# Nanobody edits at a helical face of a TSR2 homolog

Target, the pre-rRNA-processing protein TSR2 homolog from Strongyloidea (possibly one domain of it): MASETVYPQEWKQVVDRVIVSWSGYQLGVDFSSGGPETLAKDEWFKEVVAEYIFTARGLKAEDLEDWLNNVLYTEFNLILEDDSVYPTAVFFLEALGYV

Binder, the starting nanobody (VHH): QVQLVESGGGLVQAGGSLRLSCAASGFTHRILLQAWYRQAPGKEREWVAAITHLRGITKYADSVKGRFTISRDNAKNTVYLQMNSLKPEDTAVYYCYVLSKDTYWGQGTQVTVSA

Predicted starting complex, target first:
Amino acid sequence: MASETVYPQEWKQVVDRVIVSWSGYQLGVDFSSGGPETLAKDEWFKEVVAEYIFTARGLKAEDLEDWLNNVLYTEFNLILEDDSVYPTAVFFLEALGYV
Amino acid sequence: QVQLVESGGGLVQAGGSLRLSCAASGFTHRILLQAWYRQAPGKEREWVAAITHLRGITKYADSVKGRFTISRDNAKNTVYLQMNSLKPEDTAVYYCYVLSKDTYWGQGTQVTVSA
Repeated sequence: MASETVYPQEWKQVVDRVIVSWSGYQLGVDFSSGGPETLAKDEWFKEVVAEYIFTARGLKAEDLEDWLNNVLYTEFNLILEDDSVYPTAVFFLEALGYV
Repeated sequence: QVQLVESGGGLVQAGGSLRLSCAASGFTHRILLQAWYRQAPGKEREWVAAITHLRGITKYADSVKGRFTISRDNAKNTVYLQMNSLKPEDTAVYYCYVLSKDTYWGQGTQVTVSA
């Protein structure tokens, strides 16, 4: 059966590496900011980030920042006050261009 | 326009089973994830299970692993929660959740598990 993946495995690997390197987010995961299920949420967060960025047409850094903040708040009870969300959004979009 | 229609809640004895359904319609953007949350009286809403749209990756809260199964009908944007071996502590209002460009919540369906 052919894969149902809409994006290459290379893109998923990039997304995983960016998120793992995202210190503010990882601190939230370390403190279980999304509750006892935070680690399971971390796993699906990587999946939805990869899908959203790859499949959204015309996504700008500001739009991705807003989306990331919404997911972080609603799922992880996390508001990053280190100003890292926008640069991370920019990095995702720049990285997409090389995949 | 966007509609989430939950069904399948009810009263059941401990050890019993229920199957919840949530039909999603009216979305103009890709659905990325469908999930179930629950809220017992006096407690915060808690995540129960999720399934991702593209790869169908399923994840569960530790308290329900092995007892609950989330699944979806690929053709209908409908998510199901099969709840087996129910316990009184599973008593809650269960909410359907959809993540797309925005987040959406259903109105909830009551599940009551009697001892």

Numbering is sequential along each chain, not an antibody scheme. The site is mostly helical. Target residues Trp44, Val48, Tyr52, Trp67 and Val71 offer hydrophobic and aromatic surface, while Glu43, Glu47, Glu51 and Glu75 bring negative charge. A loop with Thr5, Val6 and Tyr7 borders it. In the starting design, CDR1 residues Leu32 and Leu33 pack against the helices, CDR2 residue Arg55 forms a salt bridge with target Glu47, and CDR3 residue Leu99 packs on target Trp67 and Val71.

The structures are models, and every effect on binding is a computed judgment, drawn from how a structure prediction model rates the interface; nothing here is measured. Each mutant is built on the parent, the best predicted design so far, and replaces it only if predicted binding improves.

## 1. Y97H

The edit is in CDR3 of the starting design, where Tyr97 hydrogen-bonds to target Glu75 and packs against it. The mutant is far more likely to bind, by the model, and becomes the parent. His97 keeps the hydrogen bond, though the packing is no longer seen. A plausible reason is that histidine, smaller than tyrosine and able to carry positive charge, suits a place beside an acid.

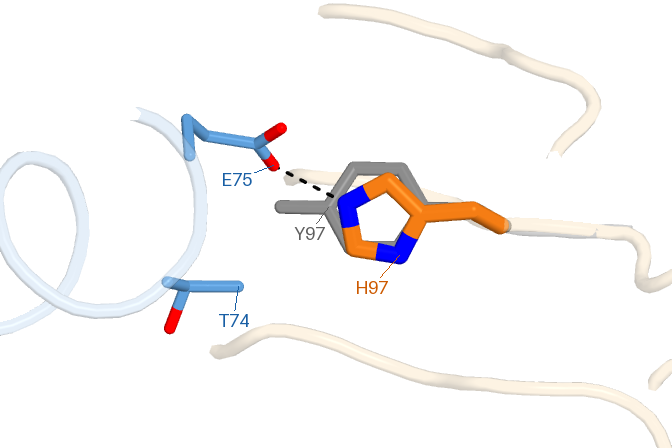
Close-up of Y97H with target residues Thr74 and Glu75; the old side chain is gray, the new one orange and the target's residues blue. Each close-up shows one of several predicted models, with close polar atoms joined by dashes; the discussion ignores those that don't recur across predictions.

## 2. L32R/L33Y

Both edits fall in CDR1. In the parent, Leu32 packs on target Val48, Glu51, Tyr52 and Trp67, and Leu33 on Trp44 and Val48. The mutant is a far poorer predicted binder, and the model finds no reliable placement for it. Polar groups probably fit this hydrophobic surface less well, but the pair cannot be separated.

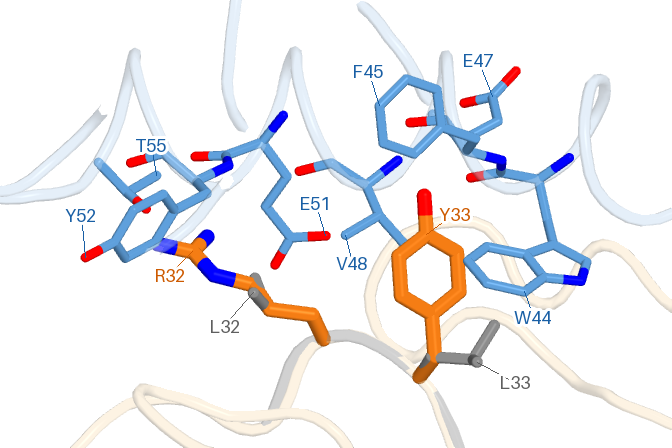
Close-up of L32R/L33Y, laid onto the earlier design's pose, with target residues Trp44, Phe45, Glu47, Val48, Glu51, Tyr52 and Thr55.

## 3. L33G

This edit strips the side chain from Leu33, which packs on target Trp44 and Val48. Predicted binding is greatly reduced, and the modelled pose is no longer dependable. Glycine has no side chain to cover those two residues, which likely explains the loss.

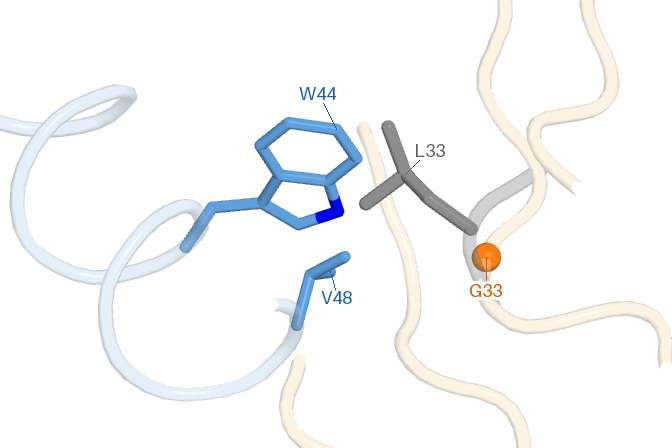
Close-up of L33G with target residues Trp44 and Val48.

## 4. R55L/K101G

In the parent, CDR2 residue Arg55 packs on target Glu47 and forms a salt bridge with it, although target Lys12, of like charge, is near. CDR3 residue Lys101 makes only marginal contact with target Tyr52 and Trp67. With both edits, the mutant is predicted to bind far worse. Leu55 still packs on Glu47 but cannot pair with its charge, a likely part of the cost. Binder Asp102 gains a hydrogen bond to target Asn70, while Arg30 loses one to Thr55 and the backbone of Leu54 loses one to Glu51.

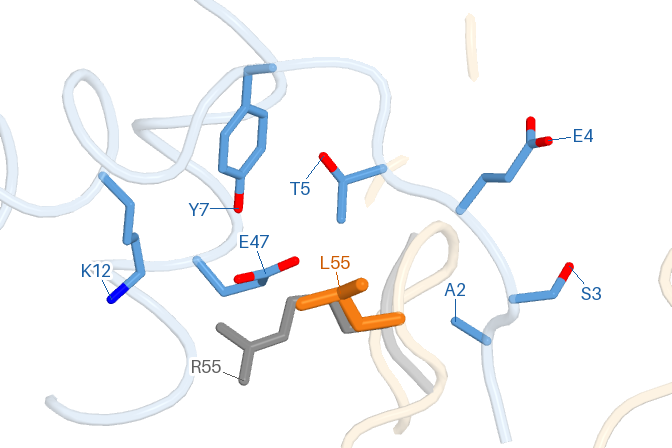
Close-up of R55L with target residues Ala2, Ser3, Glu4, Thr5, Tyr7, Lys12 and Glu47.

## 5. I57Y/L99Y

Ile57, in CDR2, packs on target Glu47; Leu99, in CDR3, packs on target Val71. Replacing both with tyrosine leaves the mutant far less likely to bind, by the model, with no trustworthy pose. The larger, more polar rings may not fit where the aliphatic side chains sit, but this mutant does not show which edit matters more.

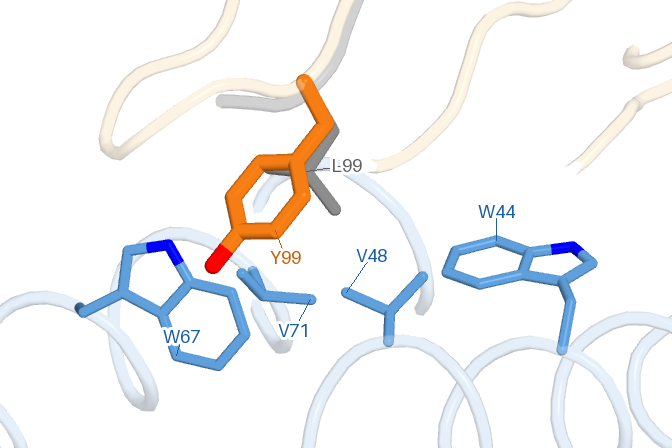
Close-up of L99Y, laid onto the earlier design's pose, with target residues Trp44, Val48, Trp67 and Val71.

## 6. I31L

Ile31 sits in CDR1 at the fringe of the interface, with only slight contact to target Glu51. Predicted binding is essentially unchanged, so the parent stays. Leu31 has the same marginal contact, as might be expected when one aliphatic side chain replaces another of equal size.

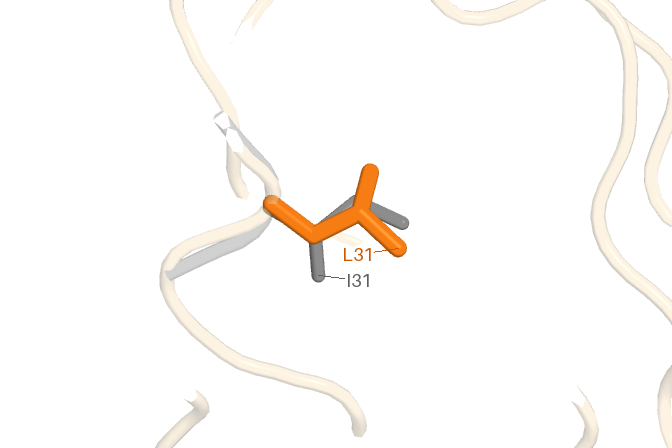
Close-up of I31L, with no target residue close enough to be drawn.

## 7. L32E/L33F

These edits return to the CDR1 pair: Leu32 against target Val48, Glu51, Tyr52 and Trp67, and Leu33 against Trp44 and Val48. The mutant is a far poorer predicted binder. Phe33 keeps both of its contacts and adds Glu75, but Glu32 packs only on Tyr52 and lies near Glu51, an acid like itself. Binder Arg30 loses its packing and salt bridge with Glu51, and Leu54 its packing on Tyr7. Repulsion between acids is a likely contributor, though the edits are not tested apart here.

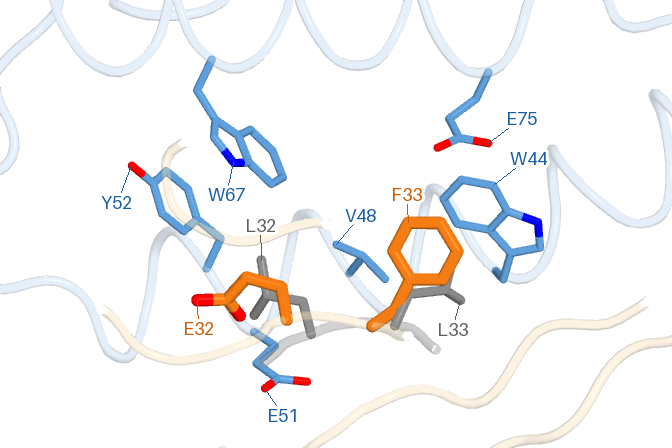
Close-up of L32E/L33F with target residues Trp44, Val48, Glu51, Tyr52, Trp67 and Glu75.

## 8. T52F/T103L

Thr52, in CDR2, packs on target Trp44 and Glu47, and Thr103, in CDR3, on target Thr74. Both edits put a larger hydrophobic group in place of threonine. The mutant is predicted to bind far worse, even though local contact grows: Phe52 adds Val48, and Leu103 adds Asn70 and Val71. Binder Leu99 also gains packing on Val48, and Trp105 on Thr74. Elsewhere, Arg30 loses its hydrogen bond to Thr55, Leu32 its packing on Trp67, and the Leu54 backbone its hydrogen bond to Glu51. The added bulk may disturb these neighbors, but the contacts do not settle the matter.

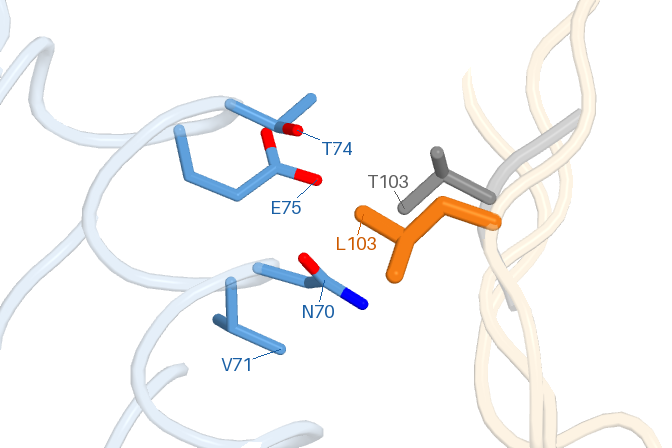
Close-up of T103L with target residues Asn70, Val71, Thr74 and Glu75.

## 9. R30Y

At the edge of CDR1, Arg30 packs on target Glu51 and Thr55, forms a salt bridge with Glu51 and hydrogen-bonds to Thr55. The mutant is less likely to bind, by the model. Tyr30 still packs on Glu51 and hydrogen-bonds to it, but contact with Thr55 is gone. Losing the positive charge beside an acid may contribute; the contacts alone do not prove it.

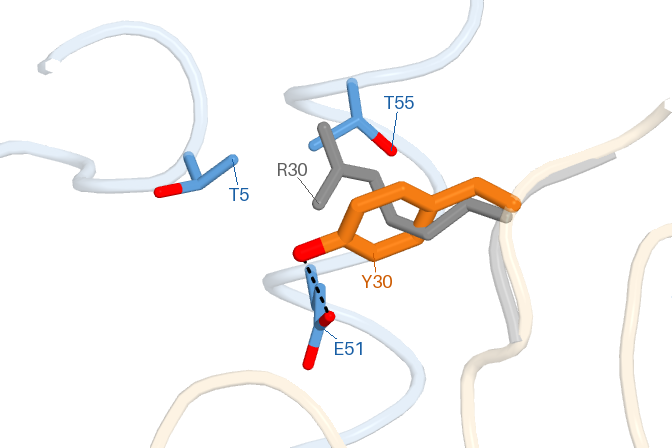
Close-up of R30Y with target residues Thr5, Glu51 and Thr55.

## 10. L54K/R55W

Both edits are in CDR2. Leu54 packs on target Thr5, Tyr7 and Glu51, and its backbone hydrogen-bonds to Glu51; Arg55 packs on target Glu47 and forms a salt bridge with it. Predicted binding is greatly reduced, and no stable arrangement emerges from the model. The mutant gives up a hydrophobic side chain at 54 and a positive one at 55, and either loss could be responsible.

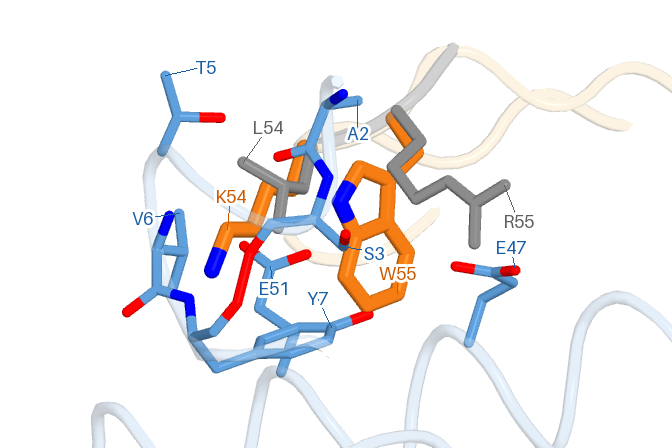
Close-up of L54K/R55W, laid onto the earlier design's pose, with target residues Ala2, Ser3, Thr5, Val6, Tyr7, Glu47 and Glu51.

## 11. D102G

Asp102, in CDR3, only grazes target Asn70. The mutant is about as likely to bind as the parent, by the model, and is not carried forward. Gly102 grazes the same residue, which suggests that the acid contributes little here.

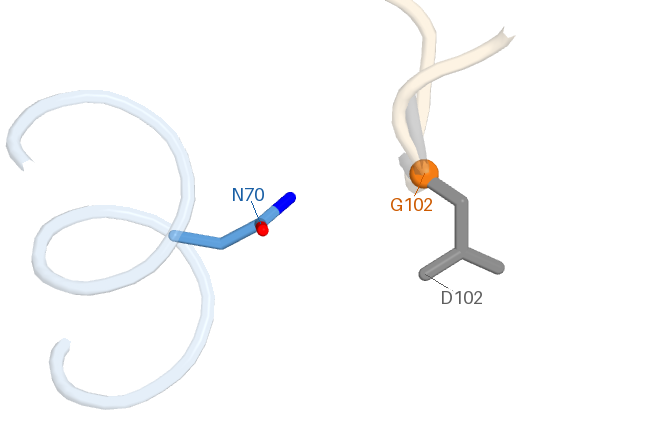
Close-up of D102G with target residue Asn70.

## 12. R55G/T103D

Arg55 holds its salt bridge with target Glu47, and Thr103 packs on target Thr74. With glycine at the first position and aspartate at the second, the mutant is a far poorer predicted binder, and its pose is uncertain. Gly55 cannot pair with Glu47, a likely part of the loss; the share due to Asp103 is unknown.

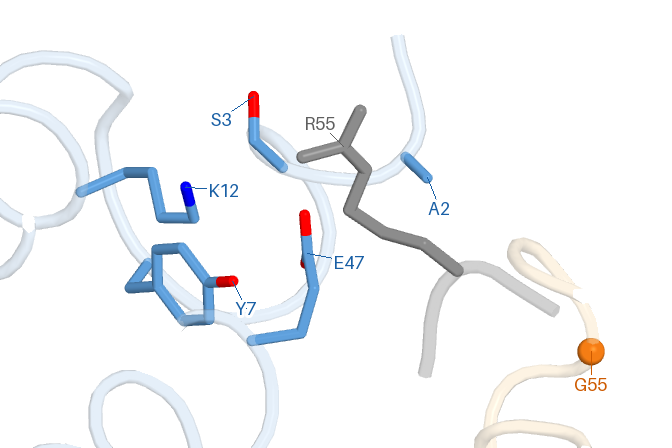
Close-up of R55G, laid onto the earlier design's pose, with target residues Ala2, Ser3, Tyr7, Lys12 and Glu47.

## 13. L33I

This edit swaps Leu33, packed on target Trp44 and Val48, for its isomer. The mutant is nevertheless predicted to bind far worse, and the model cannot place it with confidence. Size and polarity barely change, so side-chain shape is the likelier cause: isoleucine branches closer to the backbone.

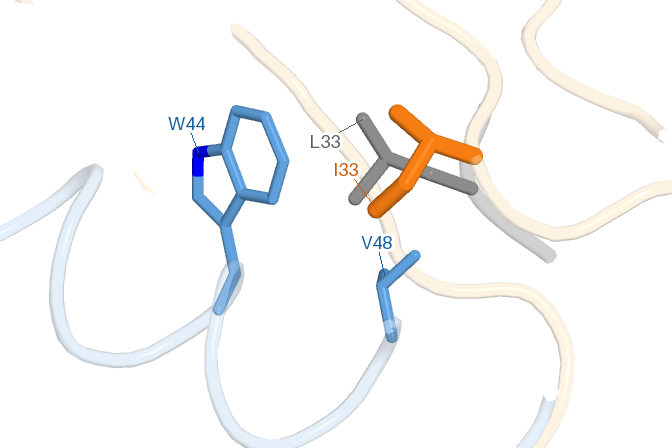
Close-up of L33I with target residues Trp44 and Val48.

## 14. L32W

Leu32 packs on target Val48, Glu51, Tyr52 and Trp67. Putting tryptophan there makes the mutant far less likely to bind, by the model, and leaves its pose unresolved. The new side chain is hydrophobic too, so its much greater size is the probable difficulty.

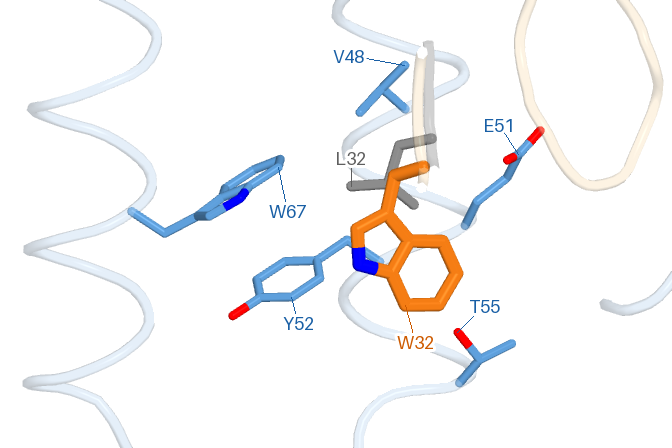
Close-up of L32W with target residues Val48, Glu51, Tyr52, Thr55 and Trp67.

## 15. L99G

Here Leu99, which packs on target Val71, is edited alone. Predicted binding is greatly reduced, and the modelled complex loses its definition. Removing the side chain likely uncovers a hydrophobic patch on the target.

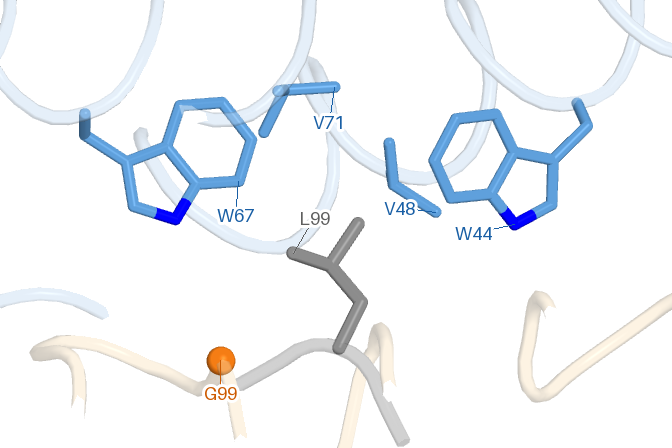
Close-up of L99G with target residues Trp44, Val48, Trp67 and Val71.

## 16. R30D/K59Y

In the parent, Arg30 packs on target Glu51 and Thr55, with a salt bridge to the first and a hydrogen bond to the second. Lys59, in CDR2, packs on target Glu43 and Trp44 and forms a salt bridge with Glu43. The mutant is a better predicted binder and becomes the parent, with Y97H retained. Asp30 has no lasting contact with the target, while Tyr59 still packs on Glu43 and Trp44, and binder Tyr37 gains a hydrogen bond to target Lys41. An aromatic ring may suit Trp44 well, but the edits are not isolated, and the contacts do not show which one helps.

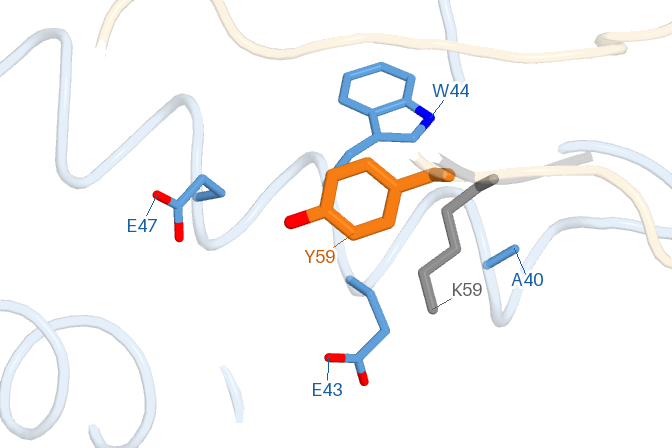
Close-up of K59Y with target residues Ala40, Glu43, Trp44 and Glu47.

## 17. A50G

Ala50, in CDR2, lies at the margin of target Trp44. Predicted binding is unchanged for practical purposes, and the parent stays. Gly50 makes no consistent contact, while binder Leu99 now packs on Trp44. The methyl group removed is small and was hardly engaged, which fits the result.

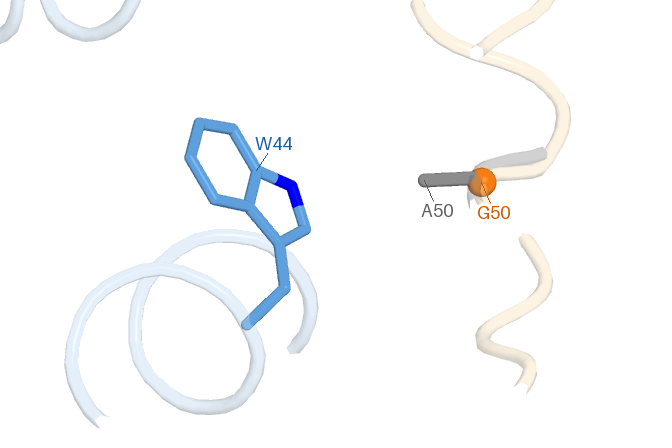
Close-up of A50G with target residue Trp44.

## 18. L32D/A50I

Leu32 packs on target Val48, Glu51, Tyr52 and Trp67; Ala50 only skims Trp44. With both edits, the mutant is predicted to bind far worse. Asp32 packs on Tyr52 and hydrogen-bonds to Trp67, and Ile50 packs on Trp44. Leu54 gains packing on Thr55 but loses Thr5, the Arg55 backbone gains a hydrogen bond to Glu51, and Leu99 gains packing on Trp67. The hydrogen bonds from Tyr37 to Lys41 and from the Ser100 backbone to Trp67 disappear. An acid is a poor substitute for leucine near Glu51, a likely factor, though Ile50 may also matter.

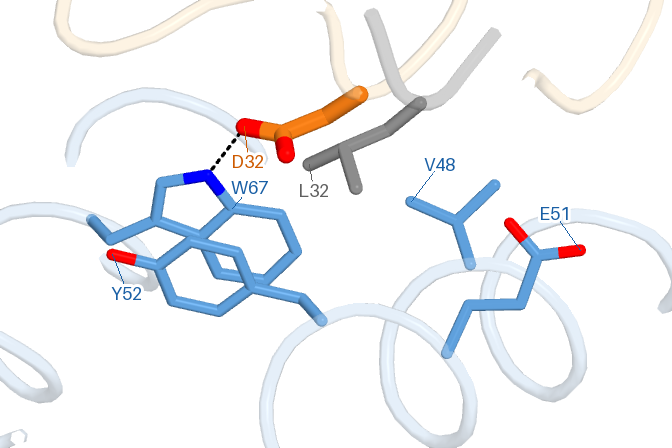
Close-up of L32D with target residues Val48, Glu51, Tyr52 and Trp67.

## The best design

The best predicted design is the R30D/K59Y mutant, which also carries Y97H: QVQLVESGGGLVQAGGSLRLSCAASGFTHDILLQAWYRQAPGKEREWVAAITHLRGITYYADSVKGRFTISRDNAKNTVYLQMNSLKPEDTAVYYCHVLSKDTYWGQGTQVTVSA

It is far more likely to bind than the starting design, by the model, though confidence in its interface is only moderate.

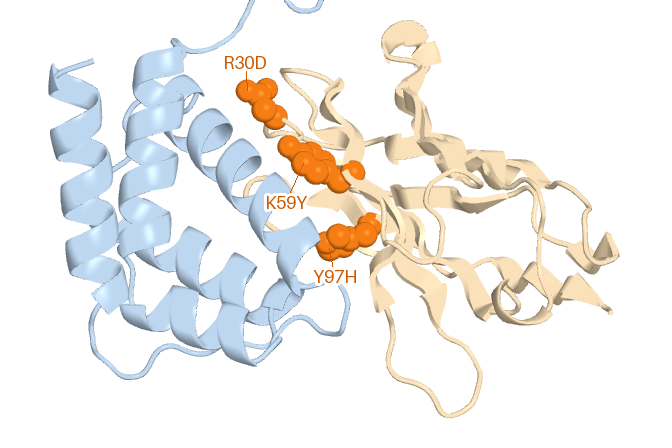
The whole final complex, with the target pale blue, the binder pale orange and the side chains that differ from the start shown as orange spheres.

## What this target wants from a binder

The predictions favor leucine at binder positions 32 and 33, against target Trp44, Val48, Tyr52 and Trp67. Every replacement tried there scores far worse, including tryptophan at 32 and isoleucine at 33 as single edits, so hydrophobicity alone is not enough. Leucine at 99 is also favored: glycine alone is heavily penalized.

Arginine at 55 appears valuable for its charge pairing with target Glu47, and leucine at 54 for its packing, but every edit at these positions came with another. Histidine at 97, beside target Glu75, is clearly preferred to tyrosine. Tyrosine at 59 looks promising against Trp44, yet it arrived together with Asp30. Position 30 itself remains open, since tyrosine there is predicted to be worse while aspartate appears in the best design.

Positions 31, 50 and 102 tolerate the small single edits tried. What the predictions advise against is acid at 32 near Glu51, lost side chains at 33 and 99, and, more tentatively, added bulk at 52 and 103.